A nanobody against ribonuclease VapC20

The starting design is a nanobody (VHH) that sits across several helices and a loop of ribonuclease VapC20 from Planctomycetota. All structures here are computed, and each change in binding is a prediction model's judgement of the interface rather than a measurement.

Target sequence: MKCVFADTSYYIALVNPDDCAHDKAARWLLGQTGRVKTTEYVLLEVGNSLSKVIDKPAFARLIDRIGTDPATEVIPASLDLFDAGCRLHRKRLDKDWSLTDCISFVVMRREGLKEALTADKHFEQAGFTKLL

Starting nanobody: QVQLVESGGGLVQAGGSLRLSCAASGFTISGASTHWYRQAPGKEREWVAAISGSRGRIHYADSVKGRFTISRDNAKNTVYLQMNSLKPEDTAVYYCNVFDLLSPEGSLNYWGQGTQVTVSA

Predicted structure:
Amino acid sequence: MKCVFADTSYYIALVNPDDCAHDKAARWLLGQTGRVKTTEYVLLEVGNSLSKVIDKPAFARLIDRIGTDPATEVIPASLDLFDAGCRLHRKRLDKDWSLTDCISFVVMRREGLKEALTADKHFEQAGFTKLL
Amino acid sequence: QVQLVESGGGLVQAGGSLRLSCAASGFTISGASTHWYRQAPGKEREWVAAISGSRGRIHYADSVKGRFTISRDNAKNTVYLQMNSLKPEDTAVYYCNVFDLLSPEGSLNYWGQGTQVTVSA
Repeated sequence: MKCVFADTSYYIALVNPDDCAHDKAARWLLGQTGRVKTTEYVLLEVGNSLSKVIDKPAFARLIDRIGTDPATEVIPASLDLFDAGCRLHRKRLDKDWSLTDCISFVVMRREGLKEALTADKHFEQAGFTKLL
Repeated sequence: QVQLVESGGGLVQAGGSLRLSCAASGFTISGASTHWYRQAPGKEREWVAAISGSRGRIHYADSVKGRFTISRDNAKNTVYLQMNSLKPEDTAVYYCNVFDLLSPEGSLNYWGQGTQVTVSA
């Protein structure tokens, strides 16, 4: 099945044509044939990065677009995911993985996802394929 | 009225050159991303090149690097694709796309009608 995980850097790249990963993100979206999974934790990070008054309407439009896109599934925040992410974060004291990354890796492993829309090298370190 | 019009296609001998234009009206291309795609008969559409953002960041497909040059003239609201050292395998209909997912004007994903490029041996 052709389902990929979408990370914070994918959404940031999409909304900003001056982002160095913008062209790759746009090309993937324009050629999309599969589904996308992401998490509320990822969207929280995106929203936090778009916190300036001038950026808030862009985040609102992004959330509305994600909410109406049948090809995108947003996995809700849960105590189960938060706890599992924290356990991975504590287990890998040798890695600079953020808690959000750890939660994303838990989701990807549980869902059998191998590929991620991310520019973050930590996804490769965790054994996944970067598409950006 | 929003419109993207490609032009500059035609028949050319291998080794020759063509310059394609993608002219936009009804919206502004500066700051957005503009992509060239091509599609040969019986094949899937292939990405060729892009110029994106206010600083005009440029990328090329490996198959065209060194032979094709993308450029943007913001005053004319037009993107160009200079195609040099053309090969028969470059034969395709060339399409431009202007992409601006989250512009204040809404999600923009405009395609032109395409222009035919034919490269004879």

Numbering runs sequentially along each chain, without an antibody scheme. CDR1 and CDR2 make mainly polar contacts: Ser33 hydrogen-bonds to target His22, Ser52 and His59 to target Asp23, and Ser54 and Arg57 to the target loop around Asp18. CDR3 supplies nonpolar side chains. Its Phe99, Leu101 and Leu102 cover a target surface that includes Leu14, Val15, Leu29 and Leu62, along with Arg61 and Arg65. Each candidate is made from, and compared with, the best design so far, called the template.

1. The first candidate has phenylalanine in place of Leu102, which rests against target Val15, Arg61 and Leu62 and makes a backbone hydrogen bond to Arg61. It is predicted to bind much more tightly and becomes the template. The hydrogen bond is lost, but the ring keeps the packing and also reaches target Leu14, Ala58 and Arg65. In this setting, wider coverage probably outweighs the missing bond.

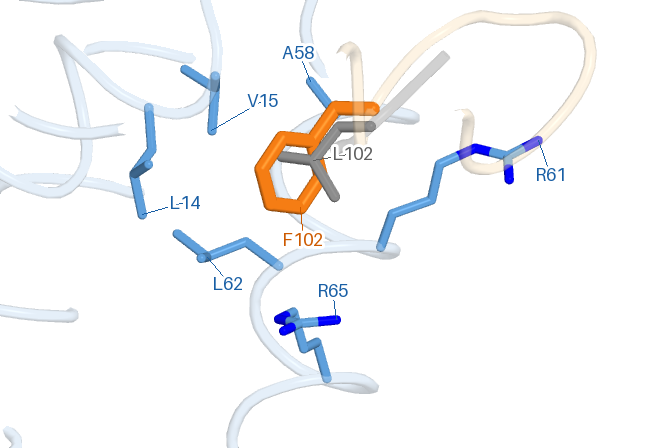
Phenylalanine (orange) in place of Leu102 (gray), with target Leu14, Val15, Ala58, Arg61, Leu62 and Arg65 in blue. Each close-up shows one of several predicted models, with close polar atoms joined by dashes; the description keeps to bonds found in a majority of the models.

2. This candidate carries valine in place of Ala32, histidine in place of Gly53, and glycine in place of both Ser54 and Asp100. Ser54 hydrogen-bonds to target Asp18, while the others graze target Pro17. Predicted binding is far weaker, and the model finds no reliable placement for the nanobody. Crowding beside the target loop or added backbone flexibility could be responsible, but the replacements cannot be judged separately.

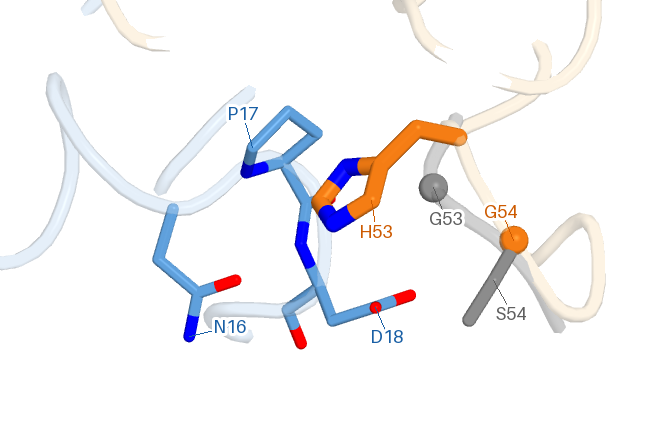
Histidine in place of Gly53 and glycine in place of Ser54, laid onto the template's pose beside target Asn16, Pro17 and Asp18.

3. Tyrosine in place of Gly53 comes with methionine in place of Arg57, alanine in place of His59 and aspartate in place of Leu101. In the template, Gly53 skirts the target loop, Arg57 holds its Asp18 and Cys20, His59 bonds to target Asp23, and Leu101 leans on target Arg65. By the model, the candidate is much less likely to bind. Its orientation is uncertain, plausibly in part because methionine and alanine cannot donate the old side-chain hydrogen bonds.

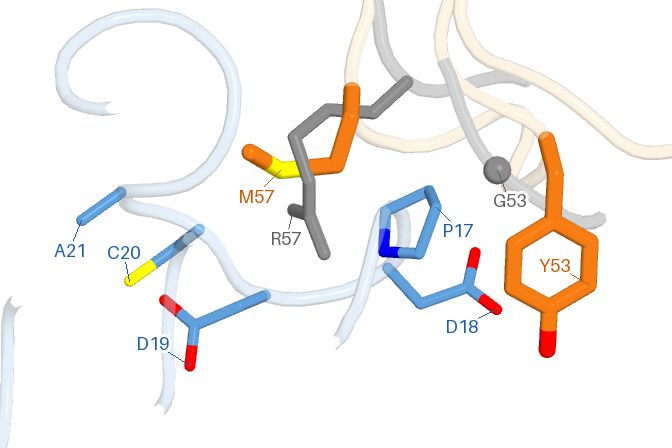
Methionine in place of Arg57 and tyrosine in place of Gly53, superimposed on the template's pose near target Pro17 through Ala21.

4. Asparagine stands in place of Arg57, which bonds to the backbone of target Asp18 and lies against Cys20, and valine in place of Asp100, which brushes target Pro17. The pair is expected to reduce affinity sharply. No dependable complex emerges. Asparagine may be too short to hold the loop as arginine does, though the valine could also contribute.

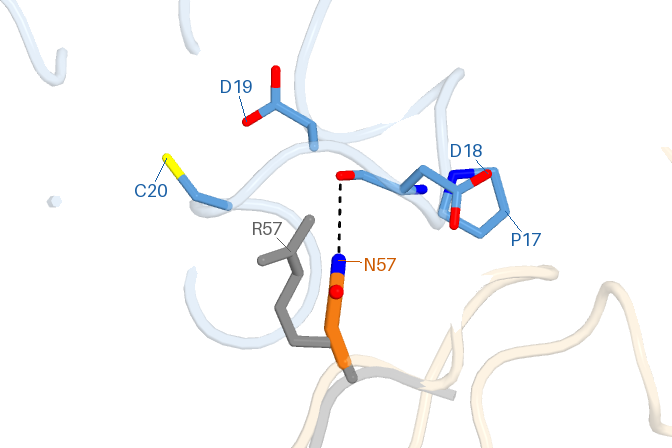
Asparagine in place of Arg57, with target Pro17, Asp18, Asp19 and Cys20.

5. The sole replacement is lysine in place of Ser52, the CDR2 residue that hydrogen-bonds to target Asp23. It is predicted to weaken binding greatly, leaving no well-defined arrangement of the two proteins. Although lysine complements aspartate in charge, its long side chain probably does not fit where a small hydroxyl already reaches its partner.

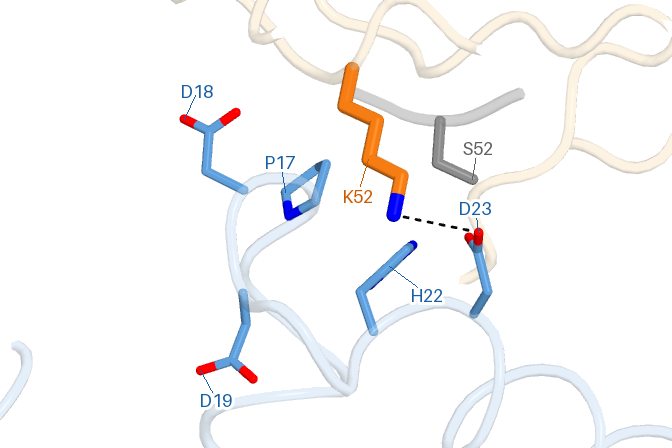
Lysine in place of Ser52, near target Asp18, His22 and Asp23.

6. Glutamate in place of Ser52, the partner of target Asp23, is paired with arginine in place of Phe99, whose ring lies among target Leu14, His22, Ala26, Leu29 and Leu30. This candidate is predicted to bind far more weakly, and its contacts cannot be assigned. Either replacement might suffice, since one brings like charges together and the other puts a charge on a largely nonpolar patch.

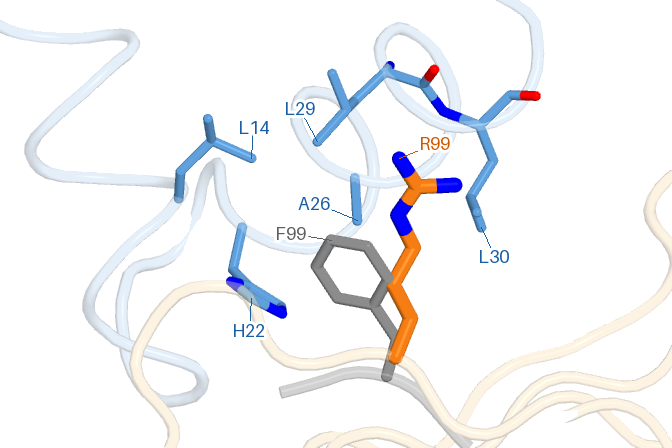
Arginine in place of Phe99, laid onto the template's pose among target Leu14, His22, Ala26, Leu29 and Leu30.

7. Here the binder has glutamate in place of Gly31, asparagine in place of Arg57, glutamine in place of Phe99 and methionine in place of Leu101. Gly31 skims target Pro17, Arg57 holds the target loop, Phe99 covers the nonpolar patch, and Leu101 meets target Arg65. Expected affinity falls steeply, and the model cannot settle on a complex. Loss of the ring or the arginine is a reasonable suspect, but neither is isolated.

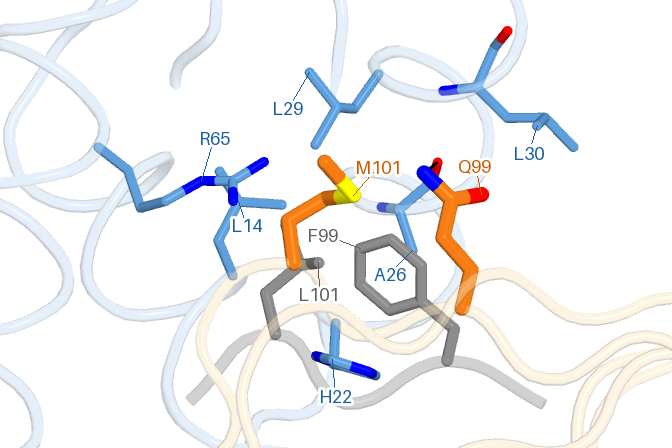
Glutamine in place of Phe99 and methionine in place of Leu101, with target Leu14, Ala26, Leu29, Leu30 and Arg65.

8. Phenylalanine in place of Ala32, at the edge of target Pro17, accompanies threonine in place of Ser54, which bonds to target Asp18. The model makes binding much less likely and offers no trustworthy geometry. Space beside the target loop may be too limited for a ring at position 32 or a branched side chain at 54.

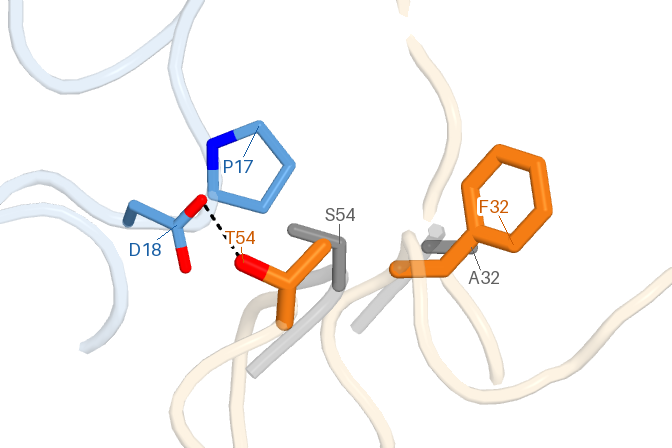
Threonine in place of Ser54 and phenylalanine in place of Ala32, beside target Pro17 and Asp18.

9. Arginine is tried in place of Ser54, which bonds to target Asp18 through both backbone and side chain. Predicted binding is essentially unchanged, and the template stays. Arginine retains the backbone bond, suggesting that the serine hydroxyl is dispensable.

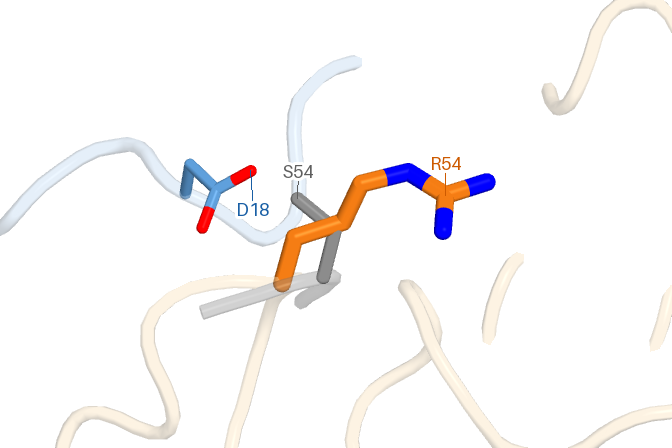
Arginine in place of Ser54, next to target Asp18.

10. Serine in place of Gly53, which lightly touches target Pro17 and Asp18, is combined with leucine in place of Phe102, which spans the target surface around Val15 and Leu62. Together they are predicted to weaken binding severely, and no convincing pose remains. Leucine undoes the earlier gain, but the starting design has a defined interface with it, so the serine may add a problem of crowding or backbone shape.

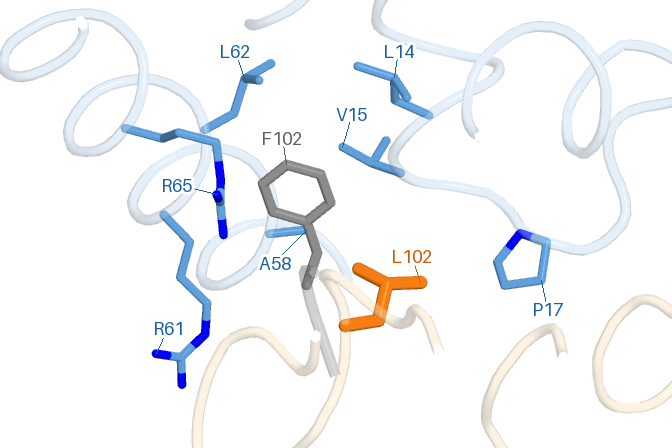
Leucine in place of Phe102, facing target Leu14, Val15, Ala58, Arg61, Leu62 and Arg65.

11. This candidate has lysine in place of Arg55, a CDR2 residue whose backbone bonds to target Asp18. Expected affinity is about the same, so the replacement is not carried forward. Lysine only grazes Asp18, while binder Trp111 gains contact with target Leu30. The charge is conserved, and the small shifts may offset each other.

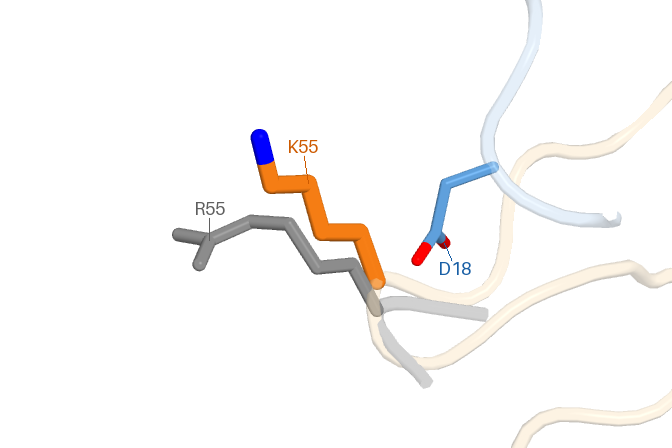
Lysine in place of Arg55, beside target Asp18.

12. Arginine in place of Ser54, the partner of target Asp18, now joins phenylalanine in place of Leu101, which rests only on target Arg65. The candidate is predicted to bind more tightly and becomes the template. Arg54 forms a salt bridge with Asp18, and Phe101 extends to target Leu14, Val15 and Leu62. Neighbours adjust: binder Gly106 gains a backbone bond to Arg65, Tyr37 takes over target Leu30 from Phe99, and Phe102 leaves Leu14. Because Arg54 alone is neutral, the ring is the likelier source of the gain, perhaps helped by the salt bridge.

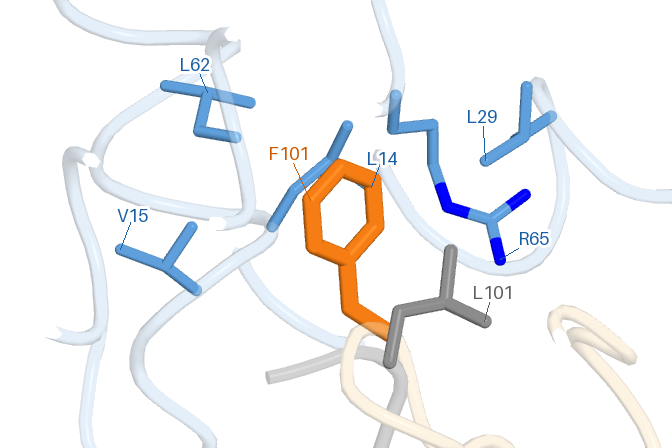
Phenylalanine in place of Leu101, among target Leu14, Val15, Leu29, Leu62 and Arg65.

13. Lysine goes in place of both Arg54 and Arg55, alanine in place of Arg57, and leucine in place of Phe102. The arginines all engage target Asp18, while Phe102 now lies against just Ala58 and Arg61 of the target. The set is expected to enhance affinity and is adopted as the template. Both lysines make backbone bonds to Asp18, although the salt bridge is gone and Ala57 merely brushes target Asp23. Leu102 recovers target Val15 and the backbone bond to Arg61, and Phe101 gains a backbone bond to target Arg65. A better-seated CDR3 may explain the result, and Arg57 is evidently dispensable in this combination.

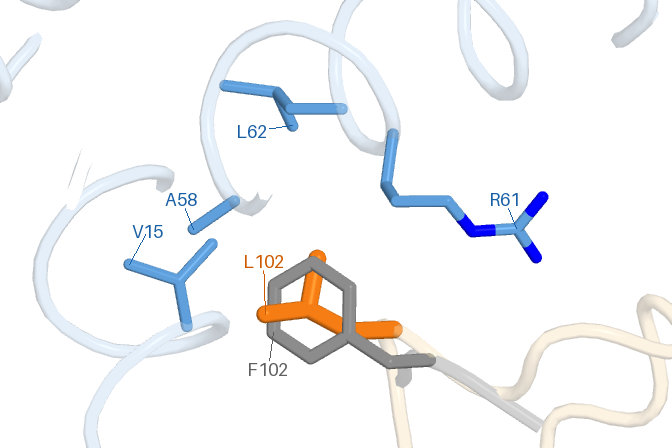
Leucine in place of Phe102, with target Val15, Ala58, Arg61 and Leu62.

14. Phenylalanine is again put in place of Leu102, which now contacts target Val15, Ala58 and Arg61. This time the nanobody is predicted to bind much more weakly. The ring keeps only the packing against Ala58 and Arg61, without the backbone bond, and binder Phe101 loses target Leu14 and its bond to Arg65. The replacement favored in candidate 1 thus has the opposite effect here, probably because adjacent rings at 101 and 102 compete for the same surface.

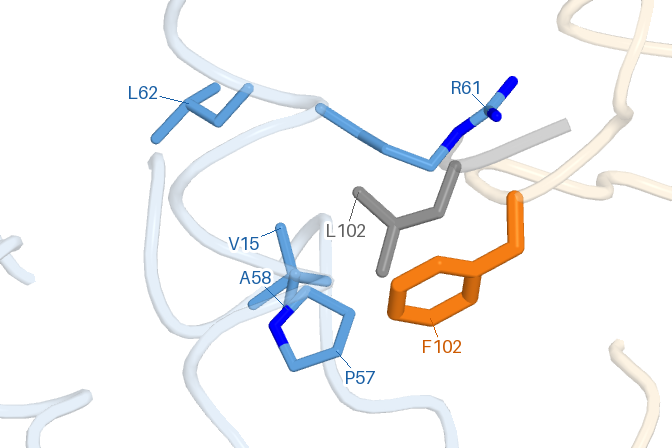
Phenylalanine in place of Leu102, near target Val15, Pro57, Ala58, Arg61 and Leu62.

15. Tyrosine in place of Ser33, which nestles against and hydrogen-bonds to target His22, comes with asparagine in place of Gly56, which has no lasting target contact. By the model, binding becomes far less likely, with no clear docking position. Tyrosine may be too large for the serine's space, although losing glycine could also distort CDR2.

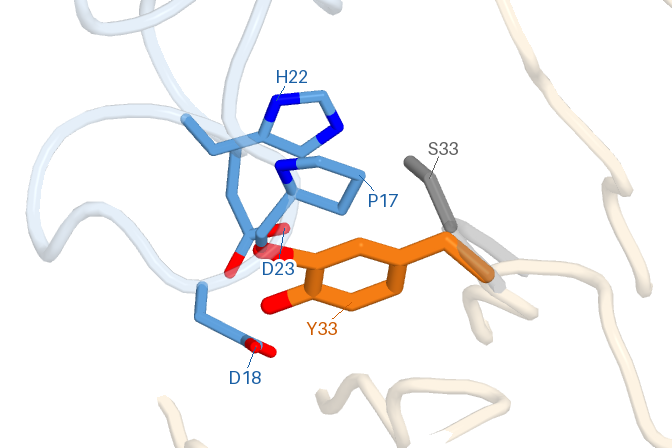
Tyrosine in place of Ser33, with target Pro17, Asp18, His22 and Asp23.

16. The replacements are glutamine in place of Ala57, valine in place of Phe101, tyrosine in place of Gly106 and glycine in place of Ser107. Phe101 covers the nonpolar patch and, like Gly106, bonds through its backbone to target Arg65; Ala57 and Ser107 make only glancing contacts. The combination is expected to reduce affinity. Gln57 bonds to the backbone of target Pro17 and Asp19, and binder Asn109 meets target Leu30. However, Val101 falls short of target Leu29 and Leu62, and the CDR3 backbone bonds to Arg61 and Arg65 disappear. These losses probably outweigh the gains.

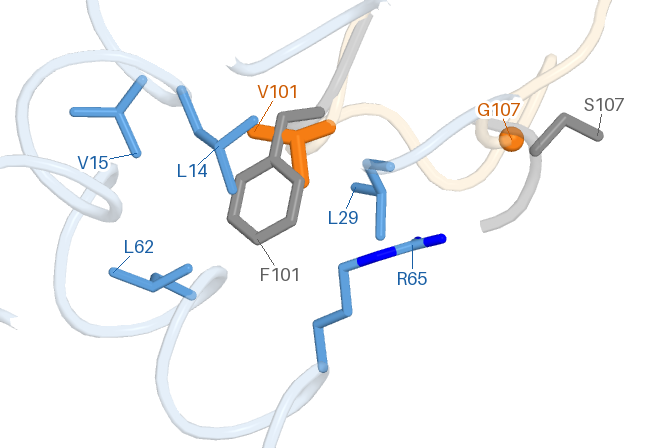
Valine in place of Phe101 and glycine in place of Ser107, with target Leu14, Val15, Leu29, Leu62 and Arg65.

17. Glutamate stands in place of Pro104, a CDR3 residue that just reaches target Arg61. Predicted binding hardly changes, and the template is retained. Glutamate touches Arg61 just as lightly and forms no salt bridge, suggesting that a nearby opposite charge adds little without the geometry to pair.

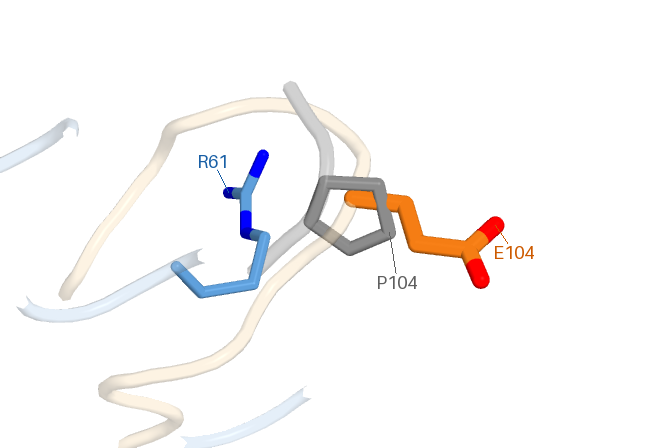
Glutamate in place of Pro104, beside target Arg61.

The best design overall is candidate 13, which is predicted to bind far more tightly than the starting nanobody. It has lysine in place of Ser54 and Arg55, alanine in place of Arg57 and phenylalanine in place of Leu101, with position 102 back at leucine.

Final nanobody: QVQLVESGGGLVQAGGSLRLSCAASGFTISGASTHWYRQAPGKEREWVAAISGKKGAIHYADSVKGRFTISRDNAKNTVYLQMNSLKPEDTAVYYCNVFDFLSPEGSLNYWGQGTQVTVSA

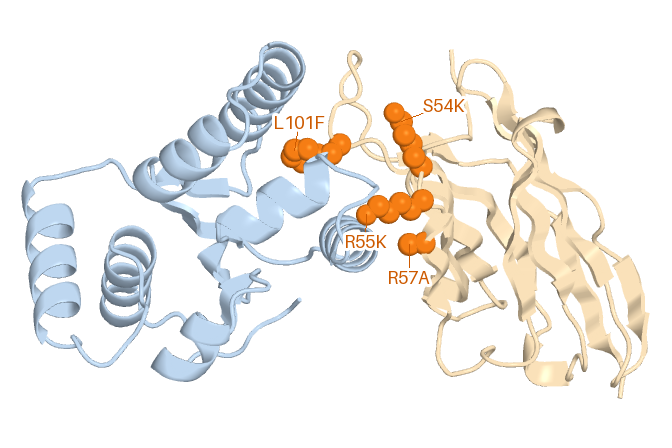
The final complex, with the target pale blue, the binder pale orange and the side chains that differ from the start as orange spheres.

The predictions favor a binder that covers the target's nonpolar patch at Leu14, Val15, Leu29 and Leu62 with phenylalanines at 99 and 101 and a leucine at 102. This arrangement lets the CDR3 backbone hydrogen-bond to target Arg61 and Arg65, while framework residues rest against target Arg27 and Leu30. Positions 101 and 102 are best chosen together, since a ring at 102 is favored in a design with Leu101 and disfavored in the final one with Phe101.

On the polar side, the favored design keeps small hydrogen-bonding serines at 33 and 52, together with His59, facing target His22 and Asp23. Positions 54 and 55 hold target Asp18 mainly through the backbone and accept lysine or arginine. The predictions argue against lysine at 52. Less firmly, because the replacements come in groups, they also argue against polar residues at 99, small or acidic ones at 101, added bulk at 32 or 33, and any side chain in place of Gly53.